The starting design is a 68-residue minibinder against a short chain dehydrogenase from Pseudomonadota.

Target: MGCHAVCVDIADSAALDNALHDLPPLHGLVNCAGISRLEPAAAISAAAFDQVMHVNARAAAQVASRVAAKMIEAKLAGSIVNVSSQASLVALDDHLSYCASKAALDAITRVQCAEWGRFGIRVNSVNPTVTLTPMAPWPGPTQPSAIRRWRPFPWGVLLRRWTWRYRCCSCSAMPPA

Starting binder: SDEELLDRALIRIAERLAELLQGSEHVDSIRIGRLPLTINGREYRYVVVVPDGVDVDDILRRLRRRSR

Co-folded model of the target and the binder:
Amino acid sequence: MGCHAVCVDIADSAALDNALHDLPPLHGLVNCAGISRLEPAAAISAAAFDQVMHVNARAAAQVASRVAAKMIEAKLAGSIVNVSSQASLVALDDHLSYCASKAALDAITRVQCAEWGRFGIRVNSVNPTVTLTPMAPWPGPTQPSAIRRWRPFPWGVLLRRWTWRYRCCSCSAMPPA
Amino acid sequence: SDEELLDRALIRIAERLAELLQGSEHVDSIRIGRLPLTINGREYRYVVVVPDGVDVDDILRRLRRRSR
């Protein structure tokens, strides 16, 4: 393998810390782990909500905290990018936990920028658009299986060219309308 | 500056990763991958955090295609 990869159970924050402890000082980080669990806002489950928050917000913050601490200790400038979503700024049906988690990640990004800029650590966010929900297919024949019936397209996000960025120690730039 | 180039490179990598990593639904774990990046003959080390089940070598191959 051309890269060094370690798998870590998200629910095990101690295991995550152990994996991060062994990392050398780095010049950069890209946080790009994200999940969604689609549920109507009136019928969320606590377990699904917690899982989405753990992956999209807490794990991202935890990884960045450990990487930045090593950069600061080593007096090494660096660059961090958190992959958020337009969902942090707009409502999407059935995306309550996802929207909440990405809004939390945007807040995390702002604090990271404010605290770490003085160490030469730049923190940025990309906020791609979400183009489809898996629960709102076009009308037509559907299979009785819930997965096939609800997803005429593969569930996916088509990345749009319009993304928002937050710069370290400066406010984010809004893309033109 | 080298800082601006590094920032732009990681932002572009993040945008490309977001494009490639769609519909990650069944994540019990994350994958932490350490990668090199060369800018103006200098090597930088960075880490990507992606959902488990993502083939990091495939992502690297896709990121090298049309990076400019």
């Amino acid at each position: 393998m051309g890269c060094h990869a370690v798998c870590v159970d998200i629910a095990d924050s101690a295991a995550l810390d152990n994996a991060l402890h062994d990392l050398p000082p780095l010049h950069g980080l890209v946080n790009c782990a994200g999940i969604s669990r689609l549920e109507p806002a009136a019928a969320i489950s606590a377990a699904a909500f917690d899982q989405v928050m753990h992956v999209n917000a807490r794990a991202a913050a935890q990884v960045a905290s450990r990487v930045a601490a090593k950069m600061i200790e080593a007096k090494l400038a660096g660059s961090i990018v958190n992959v958020s979503s337009q969902a942090s700024l707009v409502a999407l049906d059935d995306h309550l936990s996802y929207c909440a988690s990405k809004a939390a990640l945007d807040a995390i990004t702002r604090v990271q920028c404010a605290e770490w800029g003085r160490f030469g650590i730049r923190v940025n966010s990309v906020n791609p658009t979400v183009t489809l929900t898996p629960m709102a297919p076009w009308p037509g024949p559907t299979q009785p299986s819930a997965i096939r019936r609800w997803r005429p397209f593969p569930w996916g996000v088509l990345l749009r060219r319009w993304t928002w960025r937050y710069r370290c120690c400066s406010c984010s730039a809004m893309p033109p309308a | 500056s080298d800082e601006e180039l590094l920032d732009r490179a990681l932002i572009r990598i993040a945008e490309r990763l977001a494009e490639l990593l769609q519909g990650s639904e069944h994540v019990d774990s994350i994958r932490i991958g350490r990668l090199p990046l060369t800018i103006n003959g200098r090597e930088y080390r960075y880490v990507v955090v992606v959902p488990d089940g993502v083939d990091v070598d495939d992502i690297l191959r896709r990121l090298r295609r049309r990076s400019r």

The binder's two strands form backbone hydrogen bonds along the target, the first between His4 and Ile10, the second between His27 and Ala33. Its first helix lies across target Val30, Val81 and Val126, while binder Glu3 and Asp7 form salt bridges with target Arg122. All structures and binding outcomes here come from computation, not measurement. Mutations are always in the binder.

## Mutant 1

What does Ile11→Met do in the first helix?

Result: The modelled interaction is about as strong as before. The flexible methionine keeps target Asn124 and trades Arg165 for Val81 and Val126, apparently an even exchange.

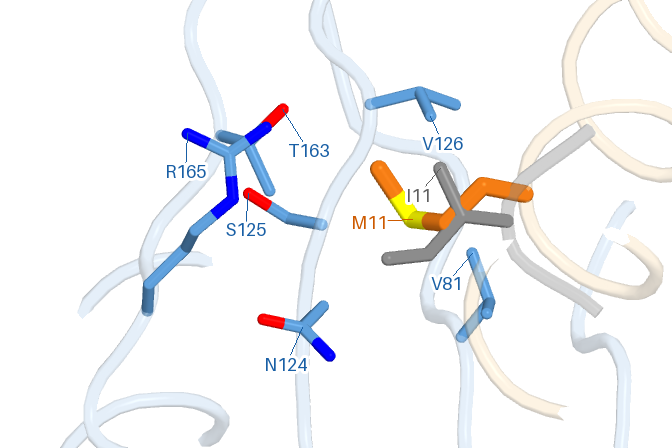
Ile11→Met near target Val81, Asn124, Val126 and Arg165, with the old side chain gray, the new one orange and target residues blue. In every panel, a dashed line is a polar contact in that particular model; the text counts only contacts that most of the models share.

## Mutant 2

How do Leu17→Phe in the first helix and Glu43→Pro in the second strand fare?

Result: Predicted binding holds steady. The aromatic ring meets target Cys32 just as leucine does, and either residue at binder position 43 only grazes target His27.

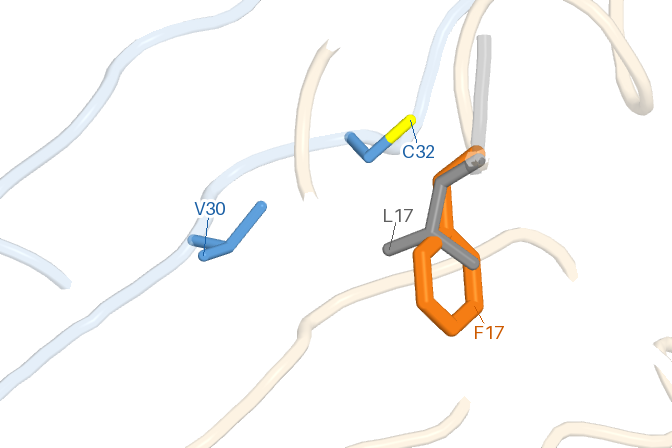
Leu17→Phe with target Val30 and Cys32.

## Mutant 3

What follows from Glu15→Tyr in the first helix and Ser29→Ala in the first strand?

Result: There is no predicted gain or loss. Tyrosine keeps the contact with target Val126 but lacks glutamate's hydrogen bond to Thr163. Alanine, like serine, only skims the target strand around Val8. Elsewhere, binder His26 gains a hydrogen bond to target Arg37, and binder Ile11 loses target Arg165.

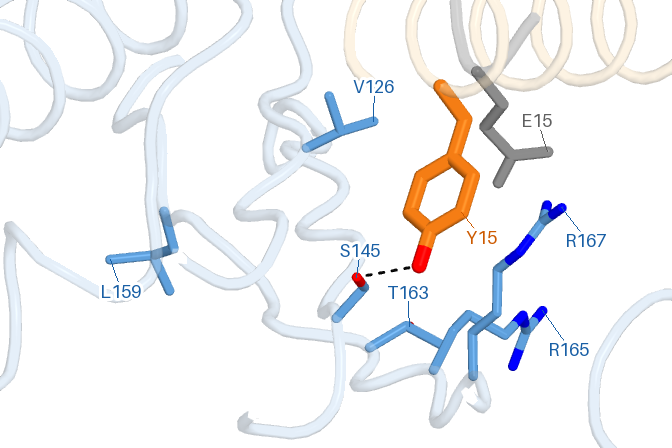
Glu15→Tyr with target Val126, Thr163 and Arg165.

## Mutant 4

What happens with Ile11→Gln and, in the second strand, Tyr44→Val?

Result: The modelled interaction stays level. The polar glutamine meets target Val126 in place of Asn124 and Arg165. Valine still reaches target His27, suggesting that this contact needs no aromatic ring.

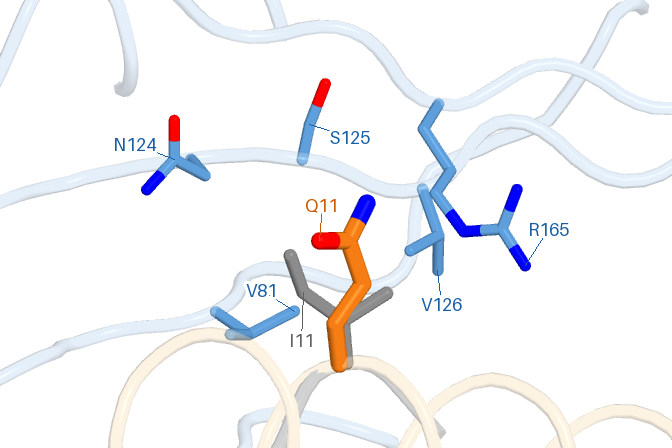
Ile11→Gln with target Asn124, Val126 and Arg165.

## Mutant 5

What is the effect of Ala18→Val in the first helix with Val47→Phe in the second strand?

Result: The modelled interaction gets weaker. Valine rests more firmly against target Val83 and Pro128, but binder Ile11 and Glu15 lose target Arg165 and Val126, respectively. Phenylalanine retains the backbone bonds and target Leu23 and Leu26, yet loses Leu29. Either larger side chain may crowd the interface. The starting design remains the best design so far.

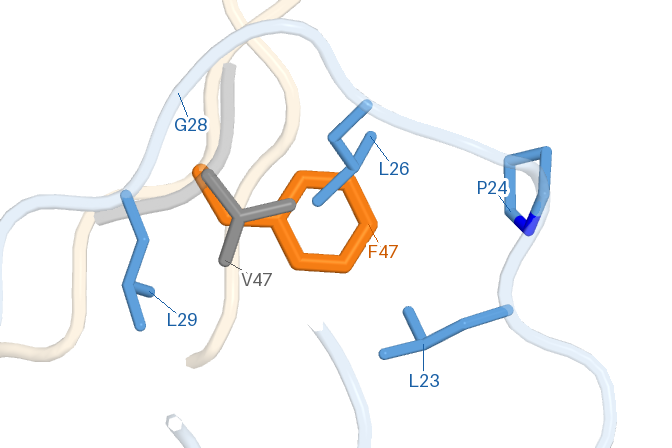
Val47→Phe with target Leu23, Leu26 and Leu29.

## Mutant 6

Does Glu43→His alone make a difference?

Result: Predicted binding is essentially unchanged. Both side chains merely brush target His27, so removing the negative charge probably matters little.

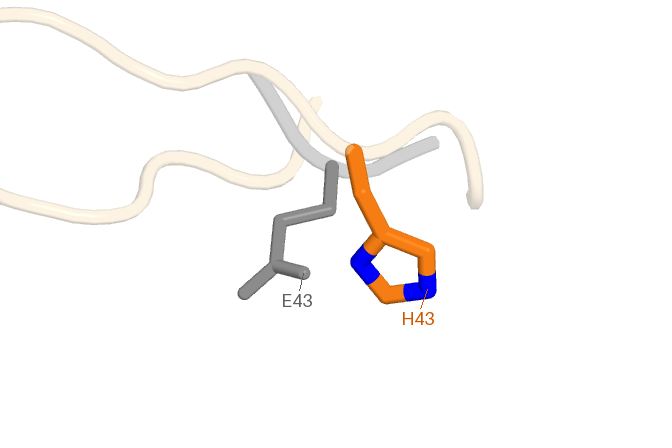
Glu43→His, with no target residue close enough to be drawn.

## Mutant 7

How does the binder respond to Ser29→Arg with Val47→Ala?

Result: This pair brings a predicted gain. Where serine hardly reaches, the long arginine lies along target Cys7, Val8 and Asp9, whose negative charge may suit it. Alanine gives up valine's contacts with target Leu23, Leu26 and Leu29 but keeps the backbone bonds to Gly28 and Val30. Binder Ile32 picks up target Leu23, while binder Val48 loses target Val30.

A smaller residue at position 47 may let the strand settle, which would fit the loss in the phenylalanine mutant, but neither mutation is tested alone. Both carry forward in the best design so far.

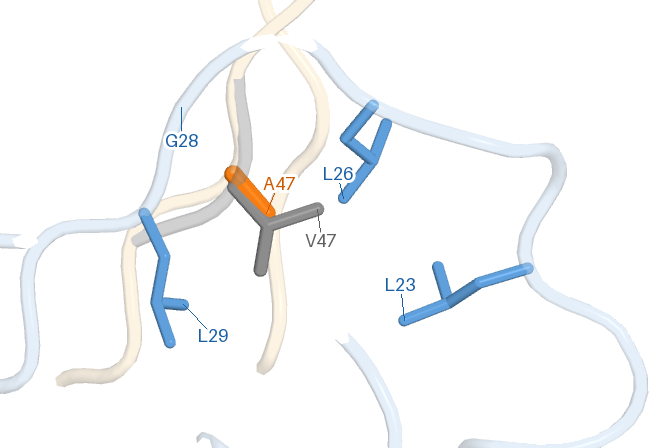
Val47→Ala with target Leu23, Leu26, Gly28 and Leu29.

## Mutant 8

What does Glu19→Val change in the first helix?

Result: The modelled interaction is much the same. Neither residue makes lasting contact with the target, so the hydrophobic replacement seems to have nothing to bury itself against.

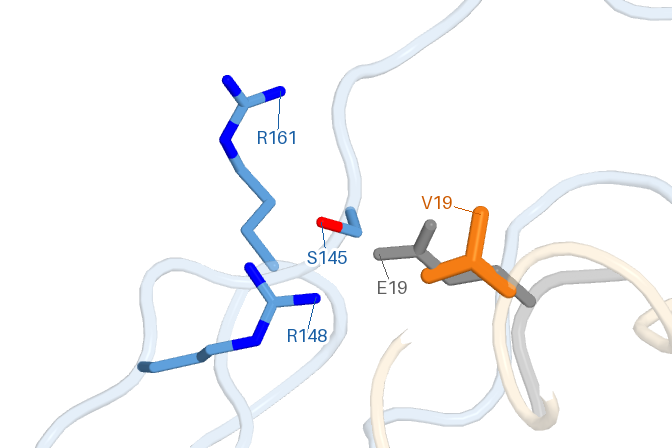
Glu19→Val with target Ser145, Arg148 and Arg161.

## Mutant 9

What comes of Ala14→Gly in the same helix?

Result: No clear change in binding is predicted. Removing the methyl group costs the contacts with target Val81 and Val126. Binder Ile11 takes up target Val126, perhaps compensating.

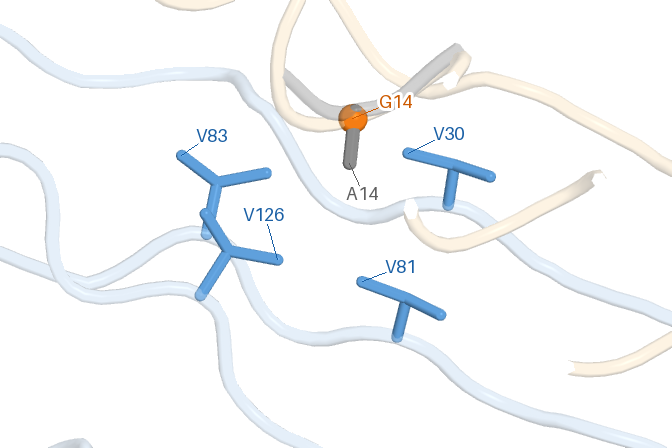
Ala14→Gly with target Val30, Val81, Val83 and Val126.

## Mutant 10

How does Glu43→Leu compare with the best design so far?

Result: The two are about equal in predicted binding. Glutamate brushes target Met1 and His27, and leucine only His27, so it finds no hydrophobic pocket. Contacts shift elsewhere without a net effect.

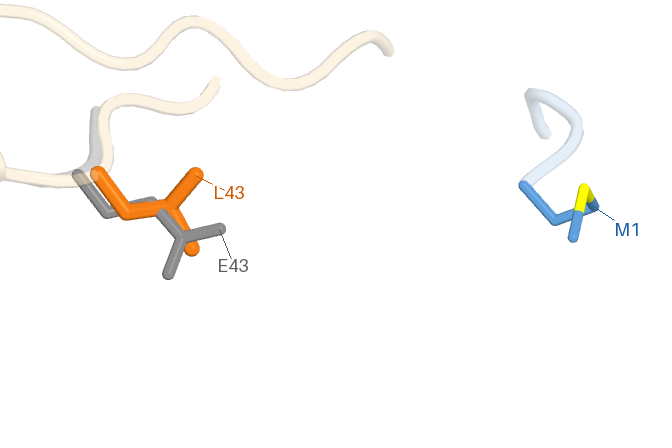
Glu43→Leu with target Met1.

## Mutant 11

What do Pro36→Phe in the first strand and Glu43→Asp do together?

Result: They leave the modelled interaction about where it is. Proline's faint contact with target Met1 disappears, and the ring finds no regular partner. The shorter aspartate remains at the fringe of target His27.

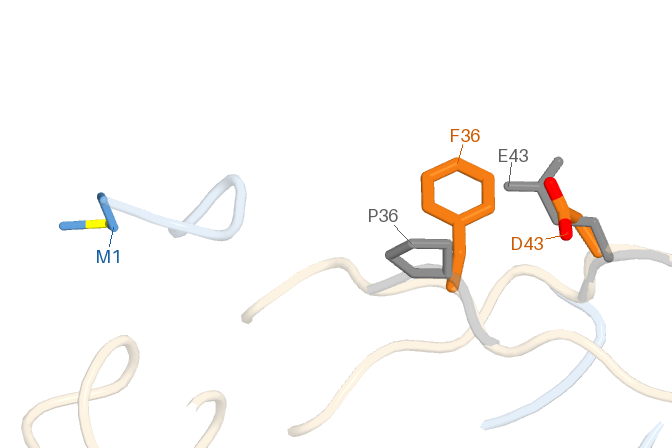
Pro36→Phe and Glu43→Asp with target Met1.

## Mutant 12

What about Leu17→Val with Arg64→Glu in the second helix?

Result: Predicted binding neither rises nor falls appreciably. Valine still meets target Cys32, as leucine and phenylalanine do. Glutamate reaches target Met1, where arginine has no stable partner, but several contacts elsewhere lapse, including binder Ala14 with target Val126.

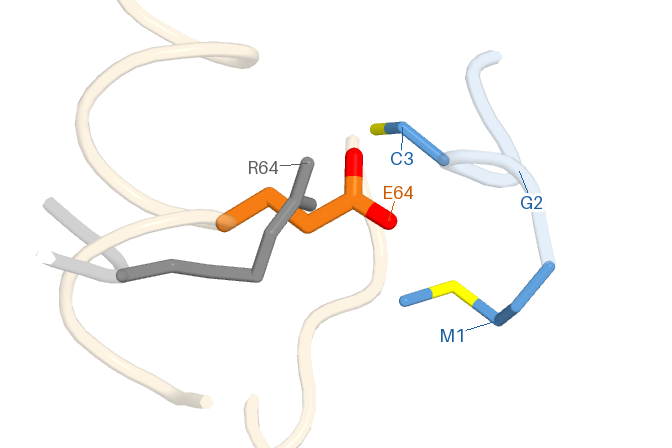
Arg64→Glu with target Met1, Gly2 and Cys3.

## Mutant 13

How do Glu43→Trp and Arg45→Thr affect the second strand?

Result: The modelled interaction keeps roughly its strength. Even tryptophan only skims target His27. Threonine lacks arginine's hydrogen bond to the backbone of target Pro25 but preserves the backbone pairing with His27 and Gly28, which is probably what counts here.

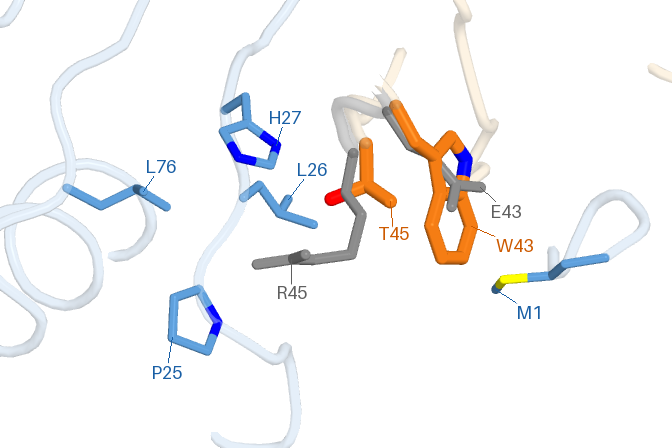
Glu43→Trp and Arg45→Thr with target Met1, Pro25, Leu26 and His27.

## Mutant 14

What does Leu35→Tyr do in the first strand?

Result: The modelled interaction gets stronger. Both residues rest against target Cys3, so the local contacts alone do not explain the gain. Elsewhere, binder Ser24 pairs its backbone with target Ser36, binder Arg29 bonds to the backbone of target Cys7, and binder Val48 regains target Val30. Some contacts lapse, including binder Arg29 with target Asp9 and binder Leu60 with target Cys3. The broad ring may adjust how the binder sits. This mutation joins the best design so far.

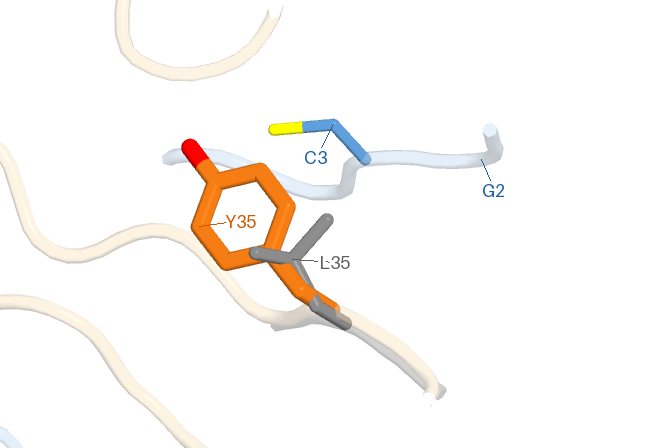
Leu35→Tyr with target Gly2 and Cys3.

## Mutant 15

What follows from Gln22→Phe in the loop after the first helix and Ile32→Tyr in the first strand?

Result: The outcome is a predicted loss. Phenylalanine reaches target Val130, Leu132 and Trp138 but cannot make glutamine's hydrogen bond to the Thr129 backbone. Tyrosine contacts target Val6 and Leu23 and bonds to the Ala19 backbone, yet the strand's backbone pairing with Val6 breaks. The bonds from binder Ser24 to target Ser36 and from binder Arg29 to target Cys7 also go. The new contacts seem not to repay these losses, though either mutation could be responsible.

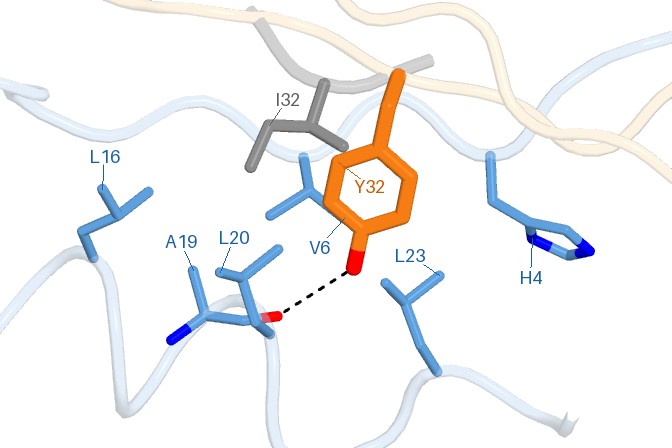
Ile32→Tyr with target Val6, Ala19, Leu20 and Leu23.

## Mutant 16

Does Glu15→Gln alter the fit of the first helix?

Result: Predicted binding stays comparable. The similarly shaped glutamine lies against target Val126 as glutamate does, suggesting that the charge is dispensable.

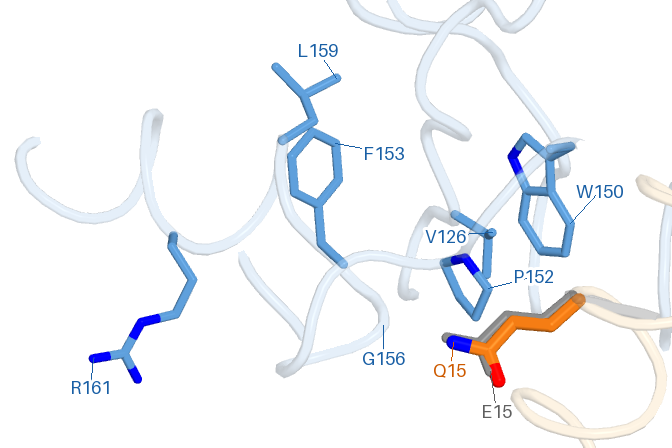
Glu15→Gln with target Val126, Leu159 and Arg161.

## What this target wants

The best design overall carries Ser29→Arg, Leu35→Tyr and Val47→Ala. Its interface is confidently predicted, and its modelled interaction is stronger than the starting design's.

Final binder: SDEELLDRALIRIAERLAELLQGSEHVDRIRIGRYPLTINGREYRYAVVVPDGVDVDDILRRLRRRSR

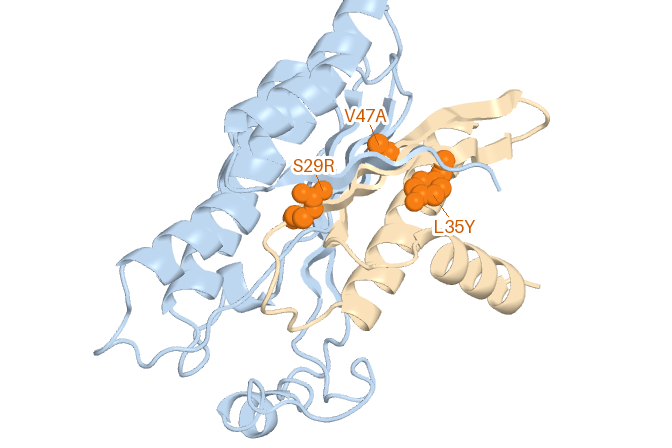
The final complex, with the target pale blue, the binder pale orange and side chains that differ from the start as orange spheres.

The predictions favor intact backbone pairing, from binder positions 28, 30, 32 and 34 to the target's His4–Ile10 stretch, and from 45, 47 and 49 to its His27–Ala33 stretch. On those strands they favor tyrosine at 35 against target Cys3, and a long arginine at 29 together with a small alanine at 47.

The best design also keeps hydrophobic Leu10 against target Val30 and acidic Glu3 and Asp7 beside target Arg122, though no mutant tests them. Binder positions 11, 15 and 17 accept varied side chains, and the substitutions at 19 and 43 offer no predicted gain.

The combinations to avoid, by these predictions, are Val18 with Phe47 and Phe22 with Tyr32 in the binder. Both add bulk, and the latter suggests that new side-chain contact is a poor trade for hydrogen bonds to the target's backbone.